# Substitutions in a minibinder against a glutaredoxin domain-containing protein

Target, a glutaredoxin domain-containing protein or one domain of it: MLVEVYTPKDVPCHKCAVTKSRLEKAGVSFSEIVVDDELAAVLRSEGFSSFPVVKVDMGDGATWSWCDFRFENIRRLQDLFLKAA

Starting minibinder, 79 residues: SREEELRSRIATAFVIVKNELRREAKRNPRAGKVLEEVKALERAGVTAENFYKALRVMKRNGVLVELADFVAEVLDAIQ

Computed backbone of the complex, before any changes:
């Protein structure tokens, strides 16, 4: 299971910081991807309207994702990580 | 400045809490009532004092209590 957190380049993002903090507290490993203007346009074209963007690859072809701070989604991801441990 | 950064983080904390309350209100009318109280506290002032009052309203009503505890912990850590 791979978790990617997309955060904006050179712009303060408190929601990103809070999301990363909650994931770290939950013991969820993730990679941070710093988003330049080109990647931001791609993310907008995919329907993401705000940061952070979180993308999860379950490793079996299943994927899920969200944008903004979403506490319930982080809780679900934490539960999945605990089951995989 | 440190004061401006703290205020910015408190403003974000209000947004986070309001957004989650709005989502919860779709299935729990108590969350809608709590949301209106939190909005009123925010209008009274974007301050740590008013934000902690908002968290107490959430906890008193049993609405998103785990979120309330988490955001309190985050704010405590930066002060």
């Amino acid at each position: 299971m791979l978790v990617e957190v997309y955060t904006p380049k050179d712009v303060p993002c408190h929601k990103c910081a809070v999301t990363k903090s909650r994931l770290e507290k939950a013991g969820v490993s993730f990679s941070e991807i710093v988003v330049d203007d080109e990647l931001a346009a791609v993310l907008r074209s995919e329907g993401f309207s705000s940061f952070p963007v979180v993308k999860v690859d379950m490793g079996d072809g299943a994927t899920w994702s969200w944008c903004d701070f979403r506490f319930e989604n982080i809780r679900r991801l934490q539960d999945l990580f605990l089951k995989a441990a | 400045s440190r004061e401006e950064e703290l205020r910015s983080r408190i403003a974000t904390a209000f947004v986070i809490v309001k957004n989650e309350l709005r989502r919860e209100a779709k299935r729990n009318p108590r969350a809608g009532k709590v949301l209106e109280e939190v909005k009123a506290l925010e209008r009274a002032g974007v301050t740590a004092e008013n934000f902690y009052k908002a968290l107490r309203v959430m906890k008193r009503n049993g609405v998103l209590v785990e979120l309330a505890d988490f955001v309190a912990e985050v704010l405590d850590a930066i002060q």

The target site comprises helical residues H14, K15, V18, S21, R22, K25, F71, E72 and R75, and loop residues D68, F69 and R70. It combines hydrophobic surface with many basic side chains, and the binder faces it with helices 1 and 4. All structures and outcomes here are computed, not measured, and real binding may differ.

Each variant is made from and compared with the template, the best design so far. Below, residues belong to the binder unless assigned to the target.

## 1. E66->V

E66, on helix 4, forms salt bridges with target R22 and R75 and rests against target F71. Upon E66->V, the complex is predicted to form far less readily. No reliable binding geometry emerges. Valine is short and uncharged, so losing the pairing with the arginines is the likely cause. The starting design remains the template.

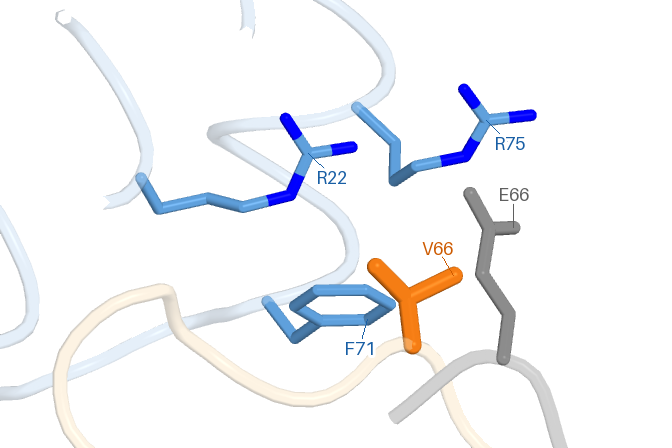
E66->V overlaid on the template's pose, with the old side chain gray, the new one orange and target R22, F71 and R75 blue. Dashes in these pictures mark polar contacts in a single prediction; the text goes by what most predictions agree on, which may be fewer bonds.

## 2. E20->A

E20, on helix 1, hydrogen-bonds to the backbone of target F71. Introducing E20->A is expected to lower binding sharply. The binder can no longer be placed with confidence. A methyl group cannot make this hydrogen bond, which may be what positions helix 1 beside the target loop. E20 stays.

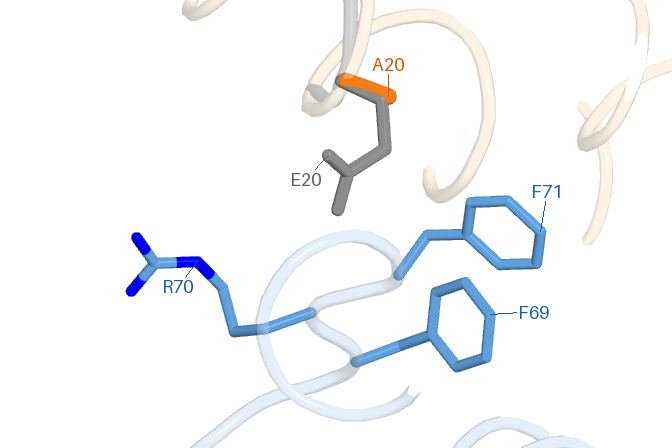
E20->A overlaid on the template's pose, with target F69, R70 and F71.

## 3. F70->D

F70, on helix 4, lies against target V18, R22, K25 and F71. On this prediction, F70->D would make binding weaker. The variant's placement is uncertain. Although an acid might seem suited to basic neighbors, this spot probably needs a ring to cover the hydrophobic residues and the aliphatic stems of arginine and lysine. F70 stays.

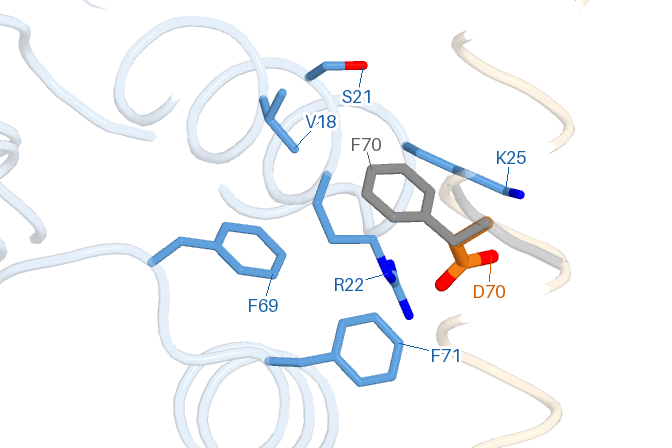
F70->D overlaid on the template's pose, with target V18, S21, R22, K25, F69 and F71.

## 4. R9->E and F70->H

R9, on helix 1, leans on target H14, while F70 covers the patch around target V18. With R9->E and F70->H, predicted affinity decreases greatly. There is no dependable model of the new contacts. Histidine is a smaller, more polar ring and may cover the patch poorly, but its effect cannot be separated from the charge reversal at position 9. Neither is kept.

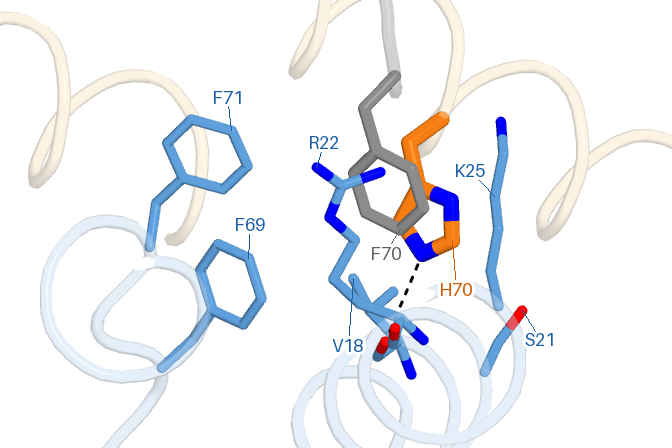
F70->H with target V18, S21, R22, K25, F69 and F71.

## 5. E5->Q and E20->R

On helix 1, E5 only grazes target H14, and E20 bonds to the backbone of target F71. For predicted binding, E5->Q with E20->R is highly detrimental. No clear docking arrangement results. Arginine's side chain cannot accept a hydrogen bond as glutamate's does, which fits variant 2, though E5->Q may contribute. The template is unchanged.

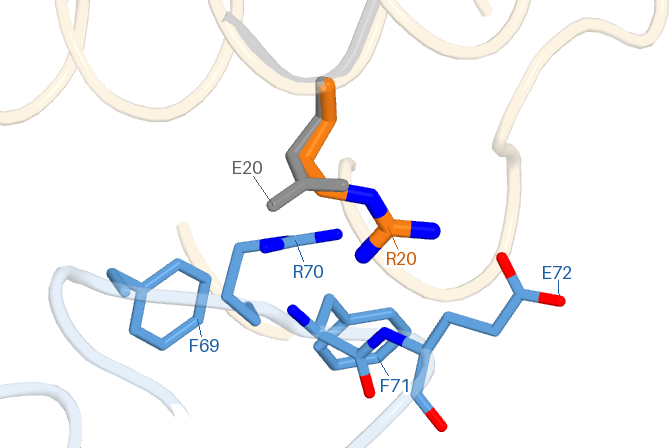
E20->R overlaid on the template's pose, with target F69, R70, F71 and E72.

## 6. E20->I

E20 makes its backbone hydrogen bond near the aromatic target residues F69 and F71. Upon E20->I, the modelled complex forms much less readily. Its geometry is unresolved. Hydrophobic bulk apparently cannot replace the polar bond, and alanine, arginine and isoleucine all lack a side-chain acceptor. E20 stays.

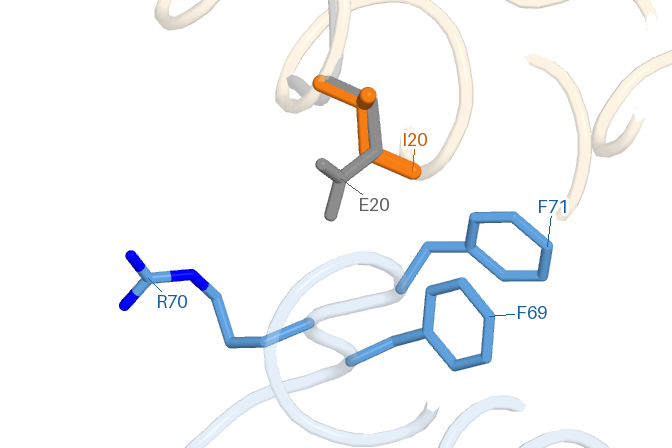
E20->I overlaid on the template's pose, with target F69, R70 and F71.

## 7. T12->S

T12, on helix 1, sits against target H14. Introducing T12->S is predicted to lower binding. The new contacts cannot be read reliably. Serine keeps the hydroxyl but lacks the methyl group, suggesting that this small piece of packing matters. T12 stays.

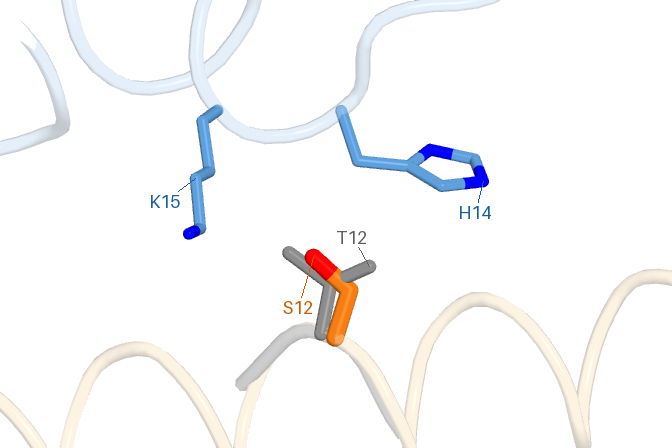
T12->S with target H14 and K15.

## 8. V15->E

V15, on helix 1, makes only glancing contact with target K15. On this prediction, V15->E would make binding stronger. E15 lies along that lysine and forms a salt bridge with it, while the bridge from binder R27 to target E72 disappears. The new charge pair and packing seem to outweigh that loss. This variant becomes the template.

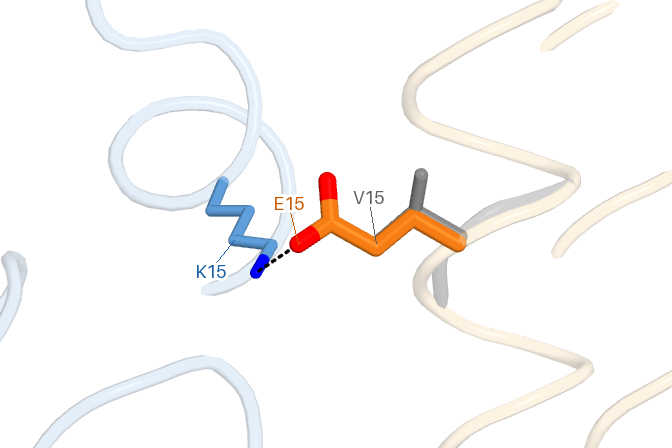
V15->E with target K15.

## 9. E15->D and V71->L

E15 pairs with target K15, whereas V71, on helix 4, has no consistent target contact. With E15->D and V71->L, affinity is expected to increase greatly.

D15 retains the packing and salt bridge, and L71 just reaches target V18. Elsewhere, T12 gains contact with target K15, and R27 regains its bridge to target E72. A shorter acid could draw helix 1 closer, or leucine, which favors helices more than valine does, could settle helix 4. This variant alone cannot distinguish the two. Both substitutions enter the template.

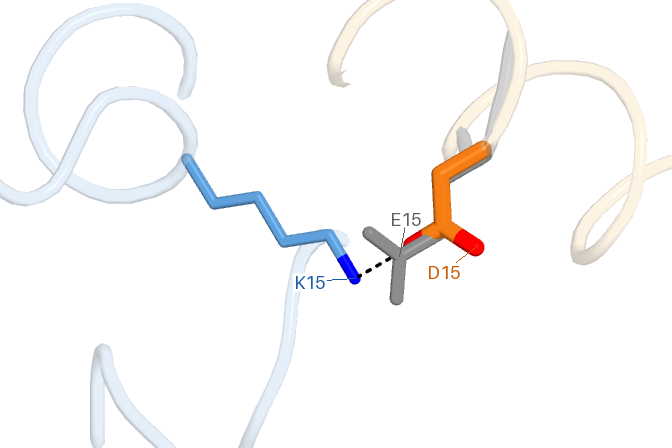
E15->D with target K15.

## 10. D15->E

D15 contacts target K15 through packing and a salt bridge. For predicted binding, D15->E is about neutral. Glutamate makes the same interactions, so either acid appears to serve. Because this variant differs from variant 8 only by V71->L, leucine likely accounts for most of the gain in variant 9. The template keeps D15.

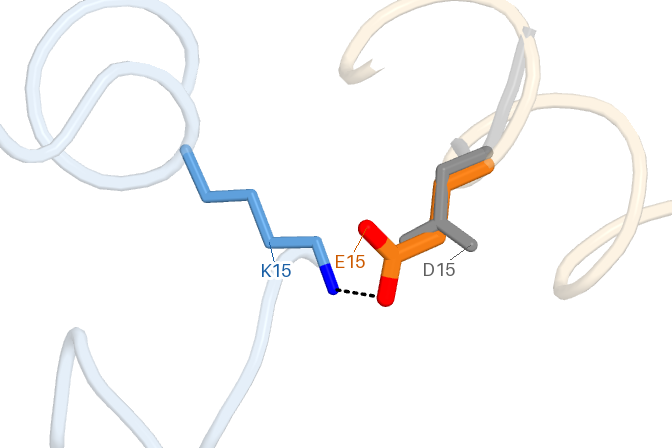
D15->E with target K15.

## 11. K33->E and A72->L

Neither K33, on helix 2, nor A72, on helix 4, steadily touches the target. Upon K33->E and A72->L, the complex is predicted to form far less readily. The new residues also lack steady target contacts, so the interface offers no explanation. An effect on the binder's own fold is possible. Neither is kept.

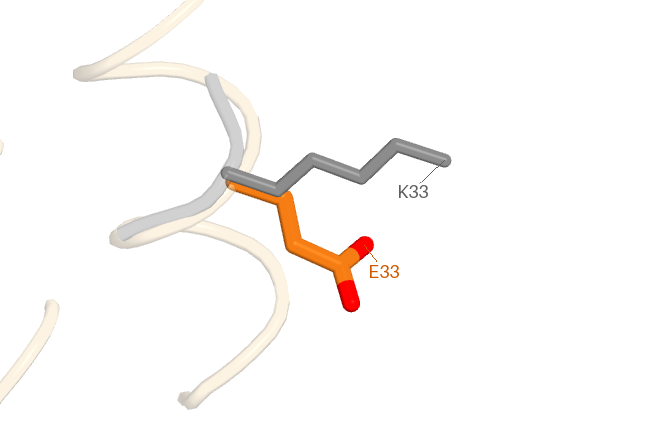
K33->E, with no target residue near enough to draw.

## 12. N19->M and E73->W

N19, on helix 1, brushes target K15 and D68, and E73, on helix 4, forms a salt bridge with target K25. Introducing N19->M and E73->W is expected to lower binding.

M19 now rests on target D68 and W73 on target K25, but the salt bridge is gone. F70 also loses a contact it makes with target F69 in the template. The added packing may be a poor trade for these interactions, though neither substitution is isolated. The template stands.

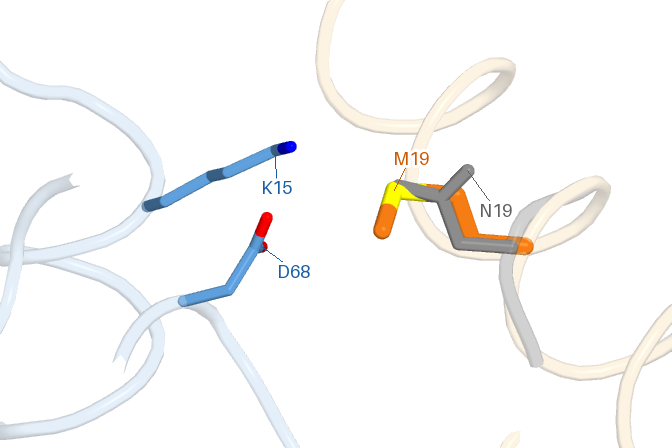
N19->M with target K15 and D68.

## 13. K33->E

K33 lies on helix 2, away from the interface. On this prediction, K33->E alone would make binding essentially no different. E33 likewise stays clear of the target. The loss in variant 11 therefore probably stems from A72->L, alone or in combination with this substitution. The template keeps K33.

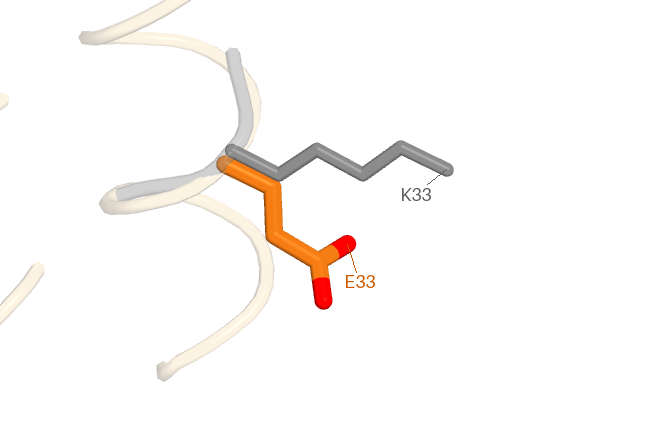
K33->E, with no target residue within drawing range.

## 14. T12->H

In the current template, T12 nestles against target H14 and K15. With T12->H, computed affinity decreases steeply. H12 still touches target H14 but loses target K15. Together with the serine result, this suggests a close fit that suits threonine's compact, branched shape better than a smaller side chain or a ring. T12 stays.

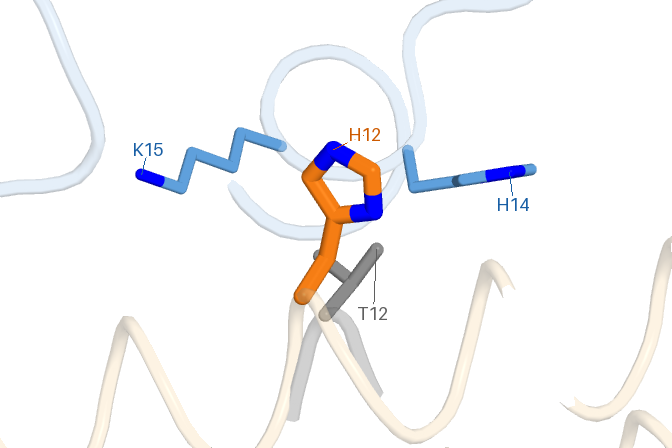
T12->H with target H14 and K15.

## 15. A13->L

A13, on helix 1, has no persistent contact with the target. For predicted binding, A13->L is beneficial. L13 lightly touches target V18. So slight a contact may not explain the whole gain, and leucine may also fill space within the binder and support neighboring interface residues. L13 joins the template.

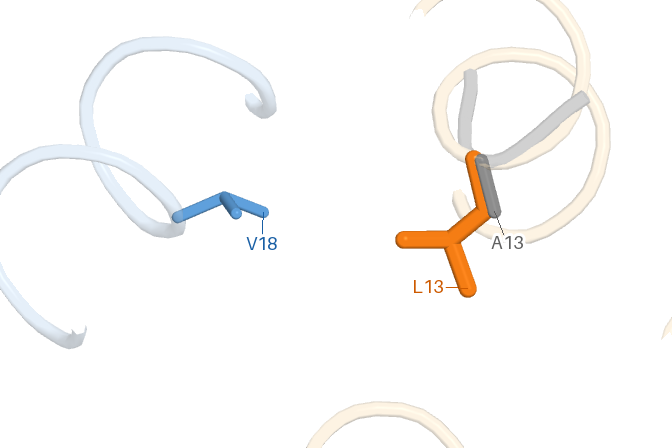
A13->L with target V18.

## 16. D15->A and L71->Y

D15 forms the salt bridge to target K15, and L71 skims target V18. Upon D15->A and L71->Y, the modelled complex forms much less readily. No trustworthy placement is found. Alanine removes the charge, while tyrosine may be too bulky or polar for leucine's place, and either could be responsible. Neither is kept.

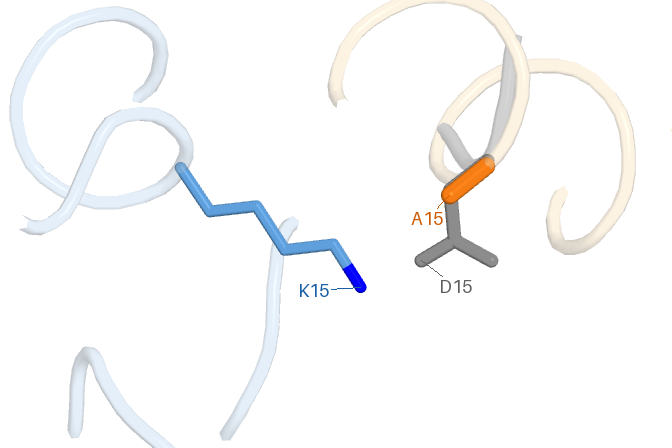
D15->A overlaid on the template's pose, with target K15.

## 17. K33->E and A72->R

K33 and A72 both lack regular contact with the target. Introducing K33->E and A72->R is predicted to leave binding roughly intact. Neither new side chain engages the target. Since position 72 accepts arginine, size alone is unlikely to explain variant 11. Leucine's hydrophobicity or branching may matter, although the template has also gained L13 since then. The template is unchanged.

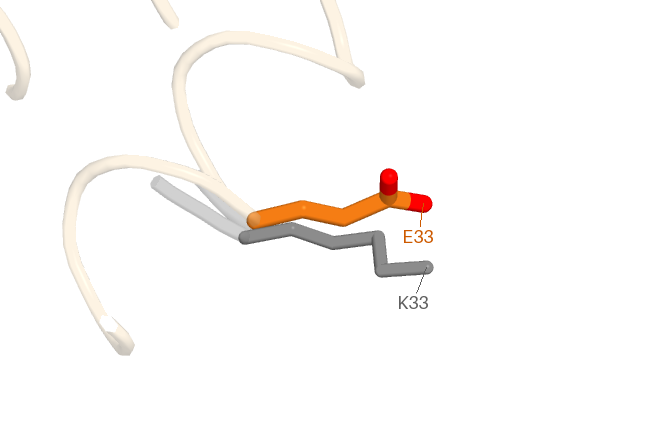
K33->E, with no target residue close enough to show.

## 18. L13->F and I16->Q

On helix 1, L13 grazes target V18, and I16 presses against target K15, V18 and F69. On this prediction, L13->F with I16->Q would make binding far weaker. The bound arrangement becomes uncertain. Glutamine puts a polar amide on a hydrophobic patch, and phenylalanine may crowd its neighbors, but their shares of the loss are unknown. L13 and I16 stay.

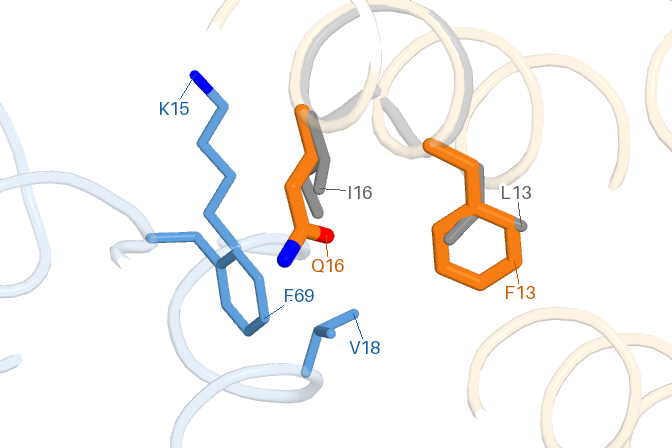
I16->Q and L13->F overlaid on the template's pose, with target K15, V18 and F69.

## 19. E73->R

E73, on helix 4, pairs with target K25. With E73->R, affinity is expected to decrease greatly. The binder adopts a different pose, in which R73 lies against target D60 and forms a salt bridge with it. Repulsion from target K25 plausibly disfavors the original arrangement, and the new bridge does not appear to compensate. E73 stays.

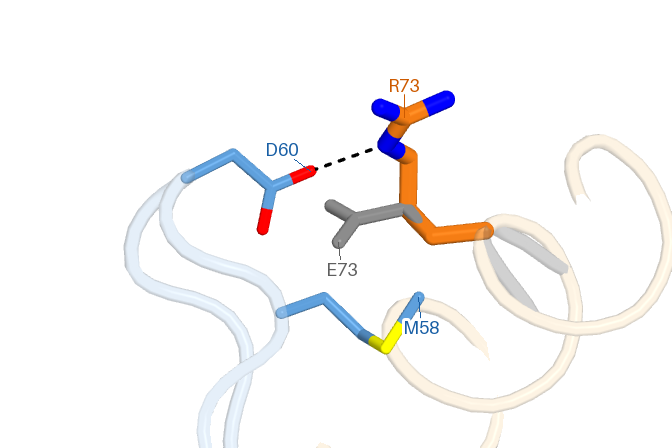
E73->R with target M58 and D60, the template overlaid on the variant's pose.

## The resulting design

The best design overall is variant 15: SREEELRSRIATLFDIVKNELRREAKRNPRAGKVLEEVKALERAGVTAENFYKALRVMKRNGVLVELADFLAEVLDAIQ

It carries A13->L, V15->D and V71->L relative to the start. It is predicted to bind far better than the starting design, and its interface is modelled with confidence.

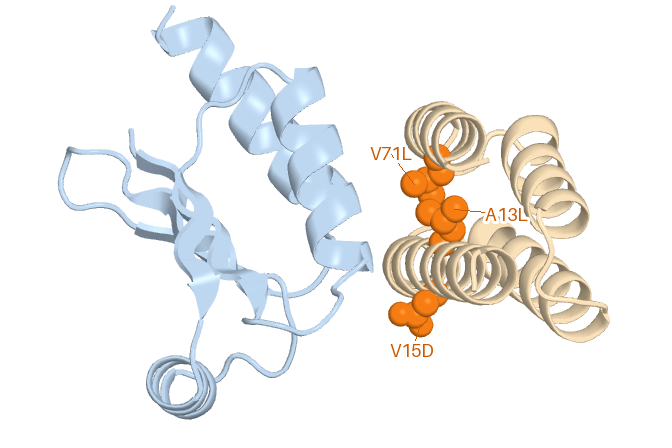
The whole final complex, with the target pale blue, the binder pale orange and side chains that differ from the start as orange spheres.

## What this target wants from a binder

The predictions favor a hydrophobic center bordered by acids. I16, L67 and F70 together cover target V18, F69 and F71, although L67 is never varied. Leucines at positions 13 and 71 are preferred over the smaller starting residues, despite only light contact with the target.

Around that center, the favored acids face the target's basic side chains: aspartate or glutamate at position 15 for target K15, E66 for target R22 and R75, and E73 for target K25. Position 20 favors glutamate, probably as a hydrogen-bond acceptor for the backbone of target F71. Position 12 favors threonine against target H14 and K15.

The predictions argue against removing or reversing these acidic charges, putting polar residues in the hydrophobic center, or replacing T12 with a smaller or bulkier side chain. Away from the interface, glutamate at 33 and arginine at 72 are tolerated, but leucine at 72 appears best avoided.